Engineer: The target is a Roadblock/LAMTOR2 domain-containing protein from Simonsiella muelleri, and the site is a patch of loops and neighbouring helix and strand residues. The binder is an antibody Fv.

Target sequence: MSRFPKAIDILSQIQELEGAIIFNFSTKEILGKITREIDLTAVVDILSTTVKHHQNLICELELLDMIEQTLITSNSYYHITYIVPQFDNVAVHAVVSRYTMLPYTIKMLEDAVYSMR

Starting design: VH: DVQLQESGPSLVKPSQTLSLTCSVTGDSDTDDPWSWIRKFPGNRLEYMGFVDSEESTYYNPSLKSRISITRDTSKNQYYLDLNSVTTEDTATYYCANGQGVYWGQGTLVTVSA VL: DIVLTQSPATLSVTPGNSVSLSCRASQSVLLYLHWYQQKSHESPRLLIKYAFKRLSGIPSRFSGSGSGTDFTLSINSVETEDFGMYFCQQSLDDPRTFGGGTKLEIK

Analyst: VH faces target Arg3, Phe87 and Arg117, while VL covers Cys59, Met66, Asp88 and the loop around Ser26. Numbering is sequential along each chain; binder residues carry VH or VL, and unprefixed residues are the target's. Every structure and outcome here comes from computational prediction, not from an assay.

Engineer: The first candidate is VH D52N. VH Asp52, in CDR-H2, forms a salt bridge with Arg3 and rests against Phe87. Does the change undermine what the parent, the best design so far, does well?

Analyst: Yes, predicted binding is far worse, and no reliable pose emerges. Asparagine keeps the shape but drops the charge, so it probably gives up the salt bridge without supplying anything in exchange.

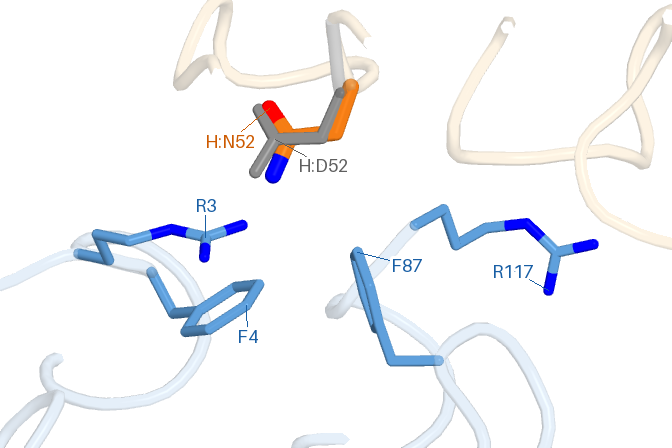
VH D52N laid onto the parent's pose near Arg3, Phe87 and Arg117, with the old side chain gray, the new one orange and target residues blue. The close-ups each come from a single predicted structure, whose polar contacts are dashed; the text follows the consensus of the predictions, so the two can differ.

Engineer: VL Leu31, in CDR-L1, lies against Cys59 and Met66. Determine whether binding rises after VL L31Y.

Analyst: No, it is predicted to fall sharply. The complex is too uncertain for contacts to explain why this parent takes the larger ring so poorly.

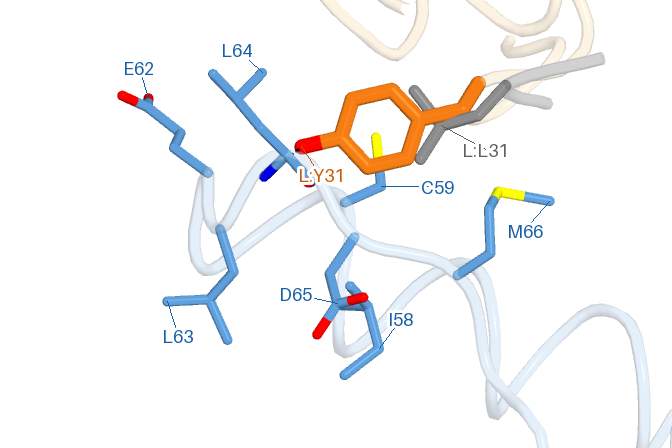
VL L31Y beside target Ile58, Cys59, Leu64 and Met66.

Engineer: In CDR-H1, VH Thr30 grazes Arg117 and VH Asp31 sits against it. Give me a call on VH T30L + D31S: keep, cut, or indifferent?

Analyst: Cut; modelled binding worsens greatly, with no dependable placement. Removing an acid beside arginine may cost electrostatic attraction, but the two changes cannot be judged separately.

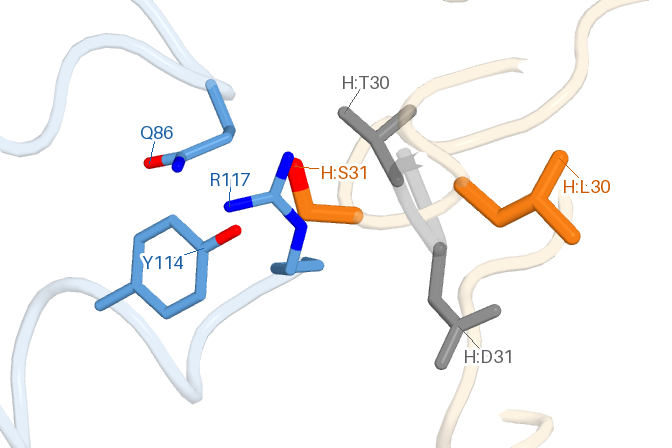
VH T30L + D31S laid onto the parent's pose near target Gln86, Tyr114 and Arg117.

Engineer: VL Tyr32 contacts Met66 and Asp88, hydrogen-bonding to the latter's backbone, and VL Phe52 in CDR-L2 touches Leu64. How does VL Y32K + F52V affect recognition?

Analyst: Predicted recognition suffers badly, and the binder has no settled position. Two aromatic surfaces disappear together, and a flexible lysine and a short valine may be unable to replace them.

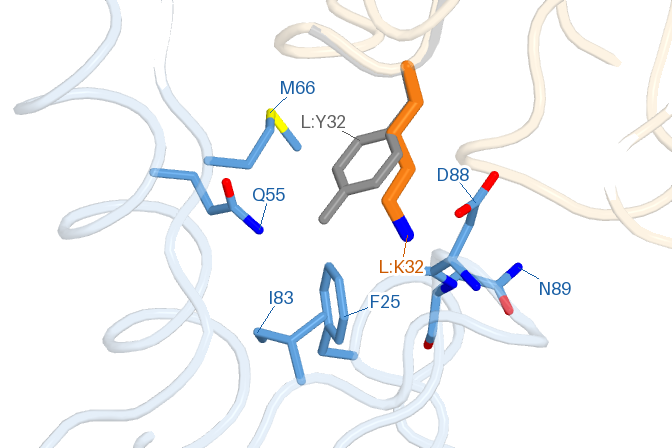
VL Y32K laid onto the parent's pose among target Gln55, Met66 and Asp88.

Engineer: VH Ser56, in CDR-H2, touches Arg3, and VL Leu31 still meets Cys59 and Met66. Does VH S56Y + VL L31Y undermine the parent?

Analyst: No, it builds on it in the prediction and becomes the parent. VH Tyr56 lies against Arg3 and hydrogen-bonds to Glu29. VL Tyr31 spreads across Ile58, Cys59, Leu64 and Met66 and bonds to the Leu64 backbone, matching a greasy patch with a polar edge. Since VL L31Y fares badly alone, its value apparently depends on its partner, perhaps because VH Tyr56 steadies the pose.

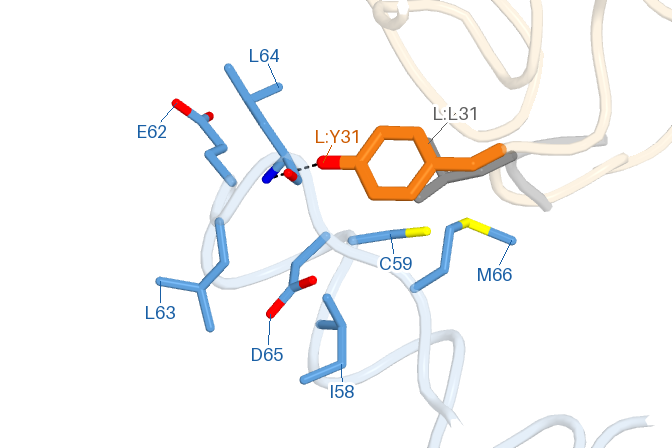
VL L31Y with target Ile58, Cys59, Leu64 and Met66.

Engineer: VH Tyr56 now engages Arg3 and Glu29, and the backbone of VL Leu92, in CDR-L3, bonds to Ser26 and Asn89. Does binding rise after VH Y56F + VL L92V?

Analyst: No, computed binding falls steeply. VH Phe56 retains Arg3 but has no hydroxyl for Glu29, and VL Val92 keeps only the Asn89 bond. A salt bridge from VH Asp29 to Arg117 appears, while that from VH Glu54 to Lys6 goes. The lost polar contacts plausibly matter, though either change could be responsible.

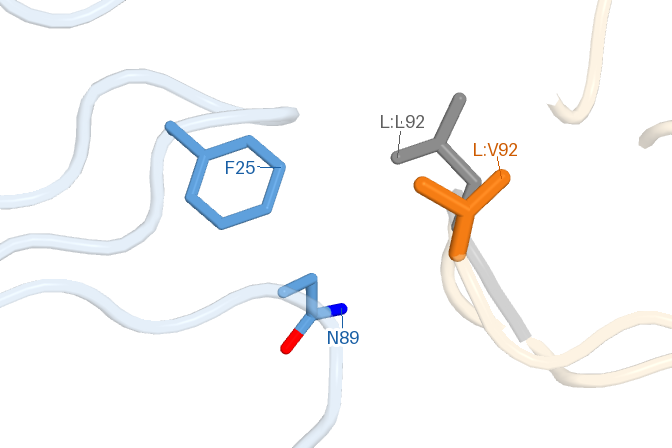
VL L92V beside target Phe25 and Asn89.

Engineer: VH Y56D puts an acid in place of that same tyrosine, by Arg3 and Glu29. Keep, cut, or indifferent?

Analyst: Cut; expected binding is much weaker, with no trustworthy pose. Aspartate could pair with arginine in principle, but it lacks the ring's broad surface and may be repelled by Glu29.

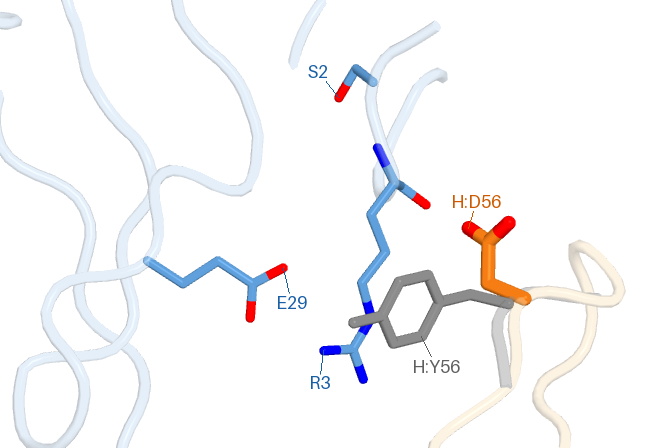
VH Y56D laid onto the parent's pose near target Ser2, Arg3 and Glu29.

Engineer: VH Pro33, in CDR-H1, leans on Phe87 and Arg117. Help me understand the effect of VH P33I on recognition.

Analyst: Predicted recognition looks essentially the same, so the parent stays. The isoleucine touches Gln86 and Phe87, and VL Asp94 gains a hydrogen bond to Asn24. Either nonpolar side chain seems adequate beside Phe87.

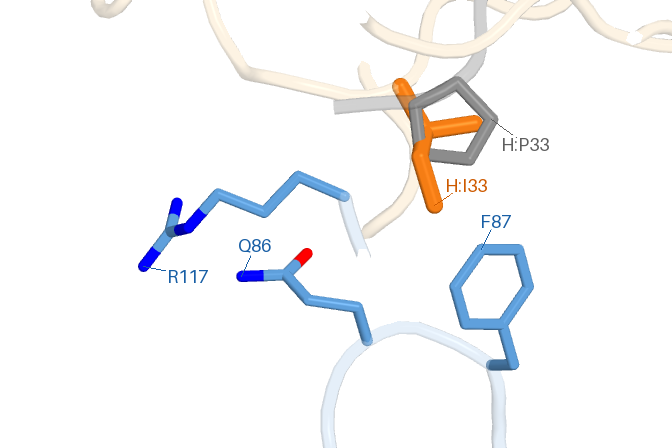
VH P33I with target Gln86, Phe87 and Arg117.

Engineer: VL Tyr32 touches Gln55, Met66 and Asp88, bonding to Gln55 and the Asp88 backbone. VL Phe52 meets Leu64 and Asp65. Does VL Y32A + F52W undermine that?

Analyst: Yes, severely in the prediction, which leaves the docking unresolved. Alanine removes both ring and hydroxyl, while tryptophan may crowd its neighbours; their shares of the damage are unknown.

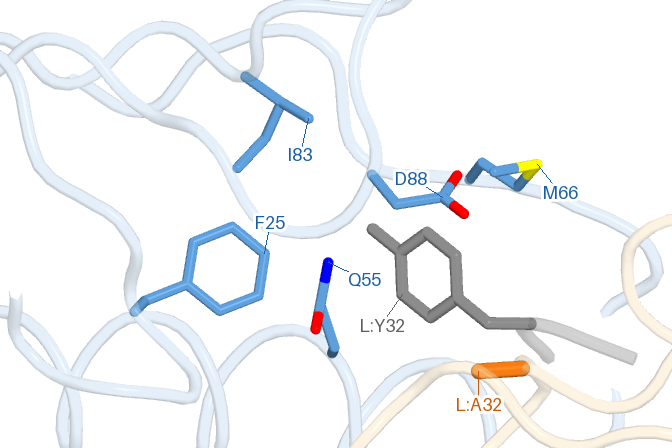
VL Y32A among target Phe25, Gln55, Met66 and Asp88.

Engineer: Determine whether binding rises with VL Y32E alone, replacing the tyrosine that meets Gln55, Met66 and Asp88.

Analyst: No, modelled binding drops a long way, and no credible complex forms. The likely trouble is a negative charge next to Asp88, on top of losing the tyrosine's contacts.

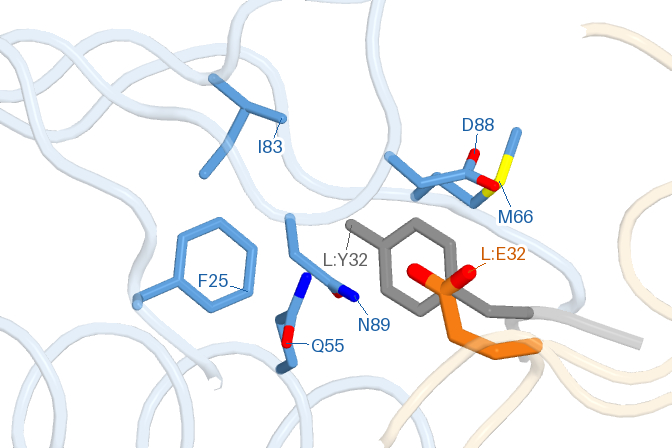
VL Y32E near target Gln55, Met66, Asp88 and Asn89.

Engineer: VH D52F + VL Y32N replaces the aspartate paired with Arg3 as well as that same tyrosine. What is your call?

Analyst: Indifferent; predicted binding is flat, and neither change carries forward. VL Asn32 only brushes Met66 and Asp88, but VH Phe52 settles against Phe4 and Phe87, and VH Tyr56 reaches Phe4 and target Leu31. VH Ser53 loses its Arg117 bond, and VH Glu54 leaves Pro5 and Lys6. New aromatic packing may offset the losses.

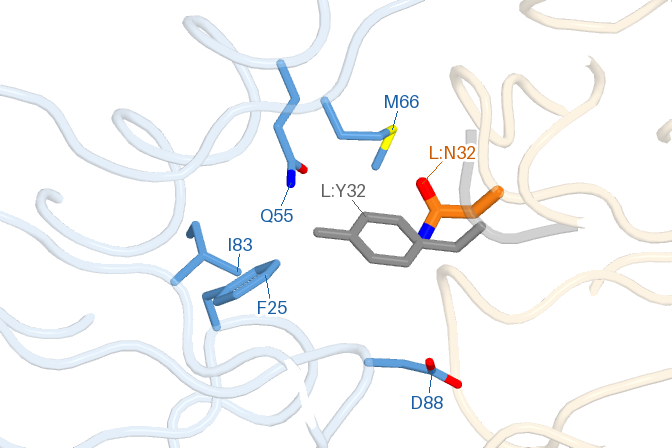
VL Y32N beside target Gln55, Met66 and Asp88.

Engineer: VL Asp93, in CDR-L3, hydrogen-bonds to Ser26. What does VL D93E do to recognition?

Analyst: Computed recognition improves, making this the parent. The glutamate keeps the Ser26 bond. VL Tyr31 gains bonds to Gln55 and the Ile67 backbone, while VH Glu54 loses Lys6 and VL Tyr32 loses Met66. The longer acid may let VL sit more comfortably, but its own contacts do not explain the gain.

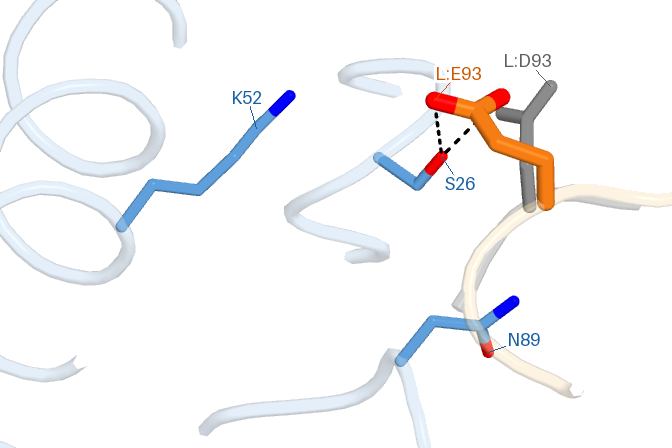
VL D93E with target Ser26, Lys52 and Asn89.

Engineer: VH Asp52 still pairs with Arg3, and VL Ser91, in CDR-L3, touches and hydrogen-bonds to Asp88. Does VH D52Y + VL S91T undermine the parent?

Analyst: No, it is predicted to build on it, and both changes carry forward. VH Tyr52 nestles against Phe4 and Phe87 and bonds to the Met116 backbone, while VL Thr91 preserves the Asp88 contacts. VH Tyr56 adds Phe4 and target Leu31, and the VH Glu55 backbone bonds to Arg3, although CDR-H1 loses contacts with Arg117. An aromatic cluster probably more than repays the lost salt bridge, but the threonine may also contribute.

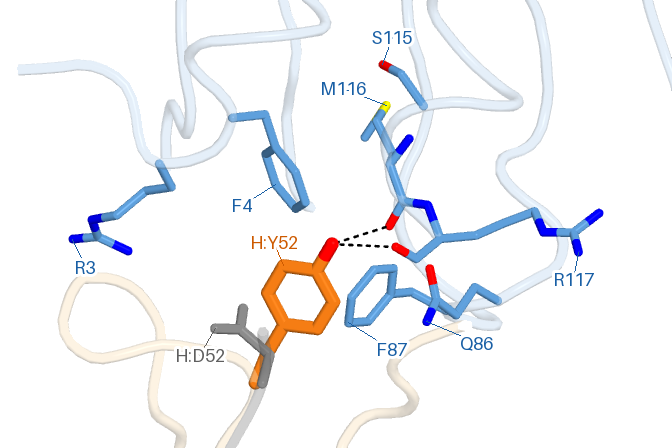
VH D52Y among target Arg3, Phe4, Phe87 and Met116.

Engineer: VH Y52N + VL L30W replaces that ring on Phe4 and Phe87, plus a CDR-L1 leucine lying along helical Gln55, Asn56 and Cys59. Does binding rise?

Analyst: No, predicted binding falls heavily. VH Asn52 touches Arg117 and bonds to its backbone but leaves both phenylalanines. VL Trp30 adds contact with target Lys52 and a bond to Asn56, while framework VL Ser67 loses Cys59. Breaking up the aromatic cluster is a plausible cause, though the tryptophan's effect is not isolated.

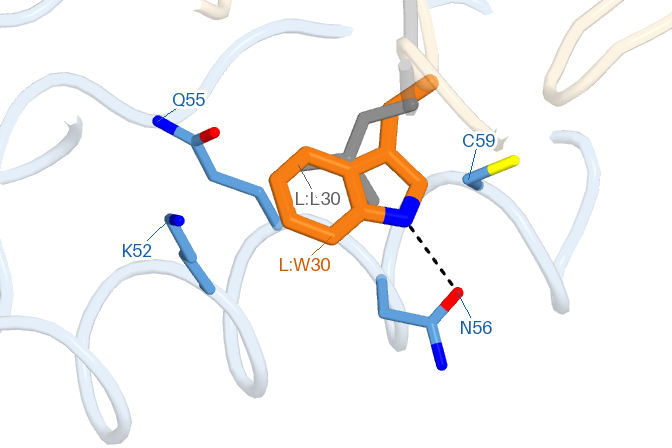
VL L30W along target Lys52, Gln55, Asn56 and Cys59.

Engineer: VH Phe50, in CDR-H2, presses against Phe87. Keep, cut, or indifferent on VH F50I?

Analyst: Cut; modelled binding worsens. The isoleucine makes no lasting target contact, VH Tyr52 loses Phe4, and VH Tyr56 loses Phe4 and Phe87. New CDR-H1 contacts with Arg117 do not make up for it. The phenylalanine seems to support its neighbouring rings too.

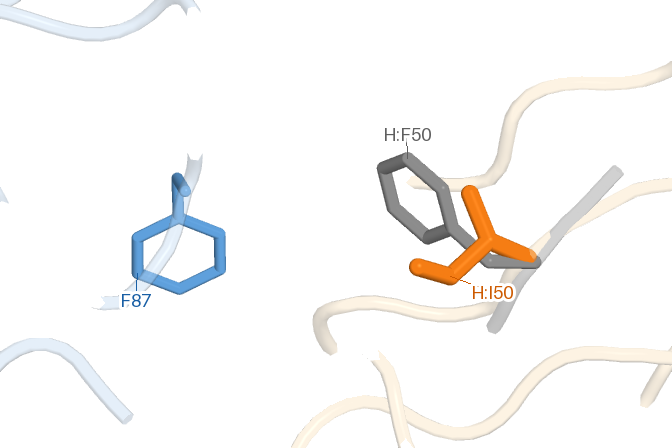
VH F50I beside target Phe87.

Engineer: Neither VH Trp34 in CDR-H1 nor VH Thr57 in CDR-H2 consistently touches the target. How does VH W34R + T57S affect recognition?

Analyst: Predicted recognition improves, and this becomes the parent. VH Arg34 has no stable target contact either, and VH Ser57 just skims Arg3. VH Tyr52 gains packing with Met116, while VH Glu55 gains Pro5 and loses its backbone bond to Arg3. An indirect adjustment of the loops is possible, but the contacts give no clear explanation.

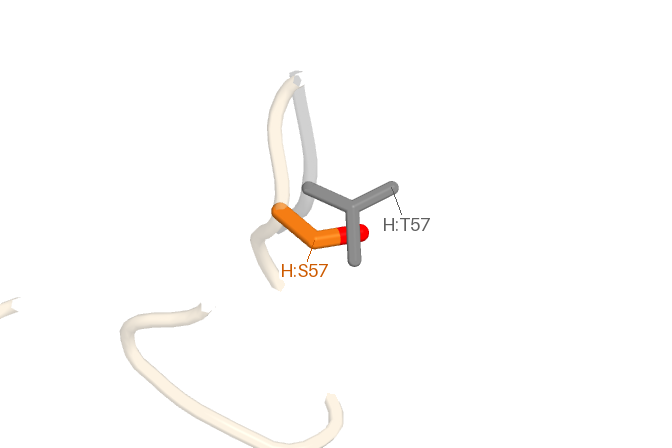
VH T57S, with no target residue close enough to be drawn.

Engineer: VH Phe50 meets Phe87, and VL Tyr31 covers Ile58, Cys59, Leu64 and Met66. Does VH F50W + VL Y31V undermine those interactions?

Analyst: Yes, computed binding is far poorer, with no convincing arrangement. Tryptophan may be too bulky beside Phe87, and valine too short to span its patch; either could suffice.

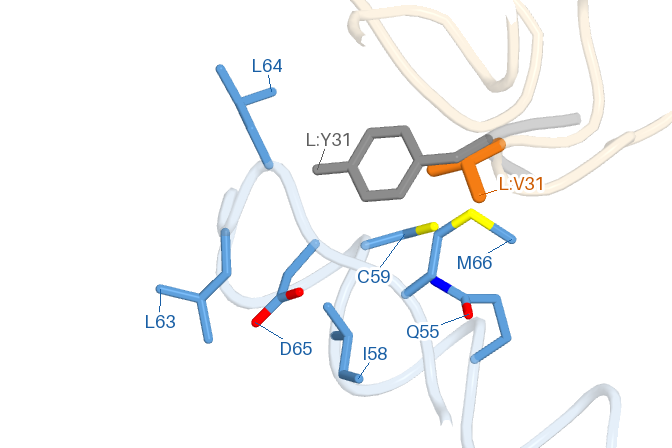
VL Y31V near target Ile58, Cys59, Leu64 and Met66.

Engineer: Besides covering that patch, VL Tyr31 bonds to the Leu64 backbone. VL Leu92 touches Phe25 and bonds through its backbone to Asn89. Determine whether binding rises after VL Y31N + L92D.

Analyst: No, it is expected to fall sharply. VL Asn31 retains Cys59 and Met66 and bonds to the Asp65 backbone, but loses Ile58 and Leu64. VL Asp92 leaves Phe25, forming a salt bridge with target Lys52 and a backbone bond to Ser26. VL Arg96 pairs with Asp88, while VH Phe50 loses Phe87. The new charge pairs apparently cannot repay the lost nonpolar packing.

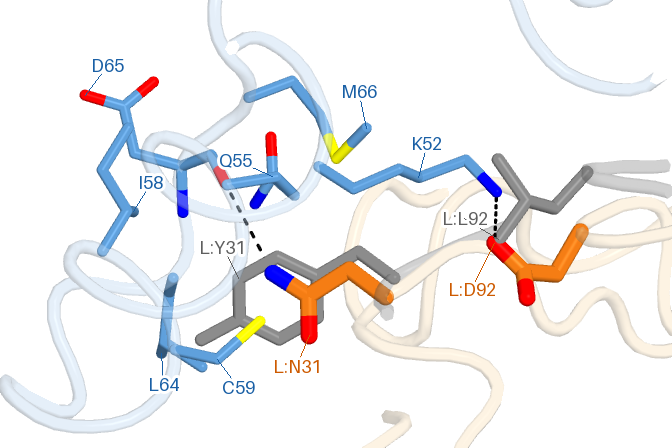
VL Y31N + L92D among target Lys52, Cys59, Asp65 and Met66.

Engineer: Which design comes out best overall?

Analyst: The one carrying VH W34R + D52Y + S56Y + T57S and VL L31Y + S91T + D93E. It is predicted to bind far better than the start, with a confidently modelled interface.

Final design: VH: DVQLQESGPSLVKPSQTLSLTCSVTGDSDTDDPRSWIRKFPGNRLEYMGFVYSEEYSYYNPSLKSRISITRDTSKNQYYLDLNSVTTEDTATYYCANGQGVYWGQGTLVTVSA VL: DIVLTQSPATLSVTPGNSVSLSCRASQSVLYYLHWYQQKSHESPRLLIKYAFKRLSGIPSRFSGSGSGTDFTLSINSVETEDFGMYFCQQTLEDPRTFGGGTKLEIK

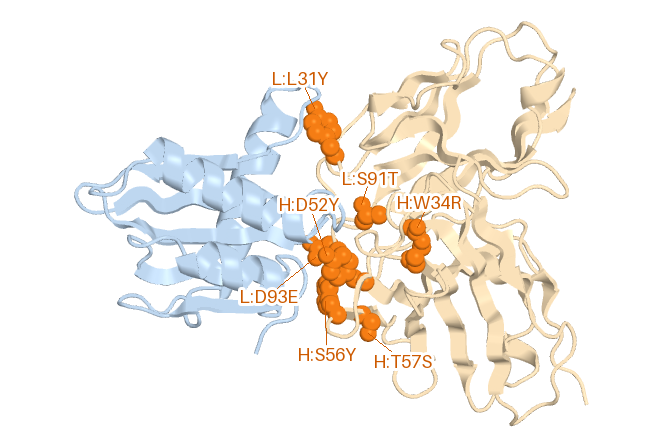
The whole final complex, with the target pale blue, the binder pale orange and side chains that differ from the start as orange spheres.

Engineer: What does this target want from a binder?

Analyst: The predictions favor aromatic side chains on two patches. VH Phe50, VH Tyr52 and VH Tyr56 gather around target Phe4 and Phe87, while VL Tyr31 covers Ile58, Cys59, Leu64 and Met66. Tyrosine suits both because it can pack and also reach backbone polar groups. These gains come in pairs of changes, however, and VL Tyr31 is favored only alongside VH Tyr56.

Around those patches, the favored design holds Asp88 with hydroxyl-bearing VL Tyr32, VL Tyr50 and VL Thr91, keeps VL Leu92 on Phe25, and uses the longer acid VL Glu93 by target Ser26 and Lys52. VH position 33 tolerates proline or isoleucine.

The predictions argue against acids at VH 56 or VL 32, asparagine at VH 52 and isoleucine at VH 50, and they caution against trading nonpolar coverage for extra salt bridges.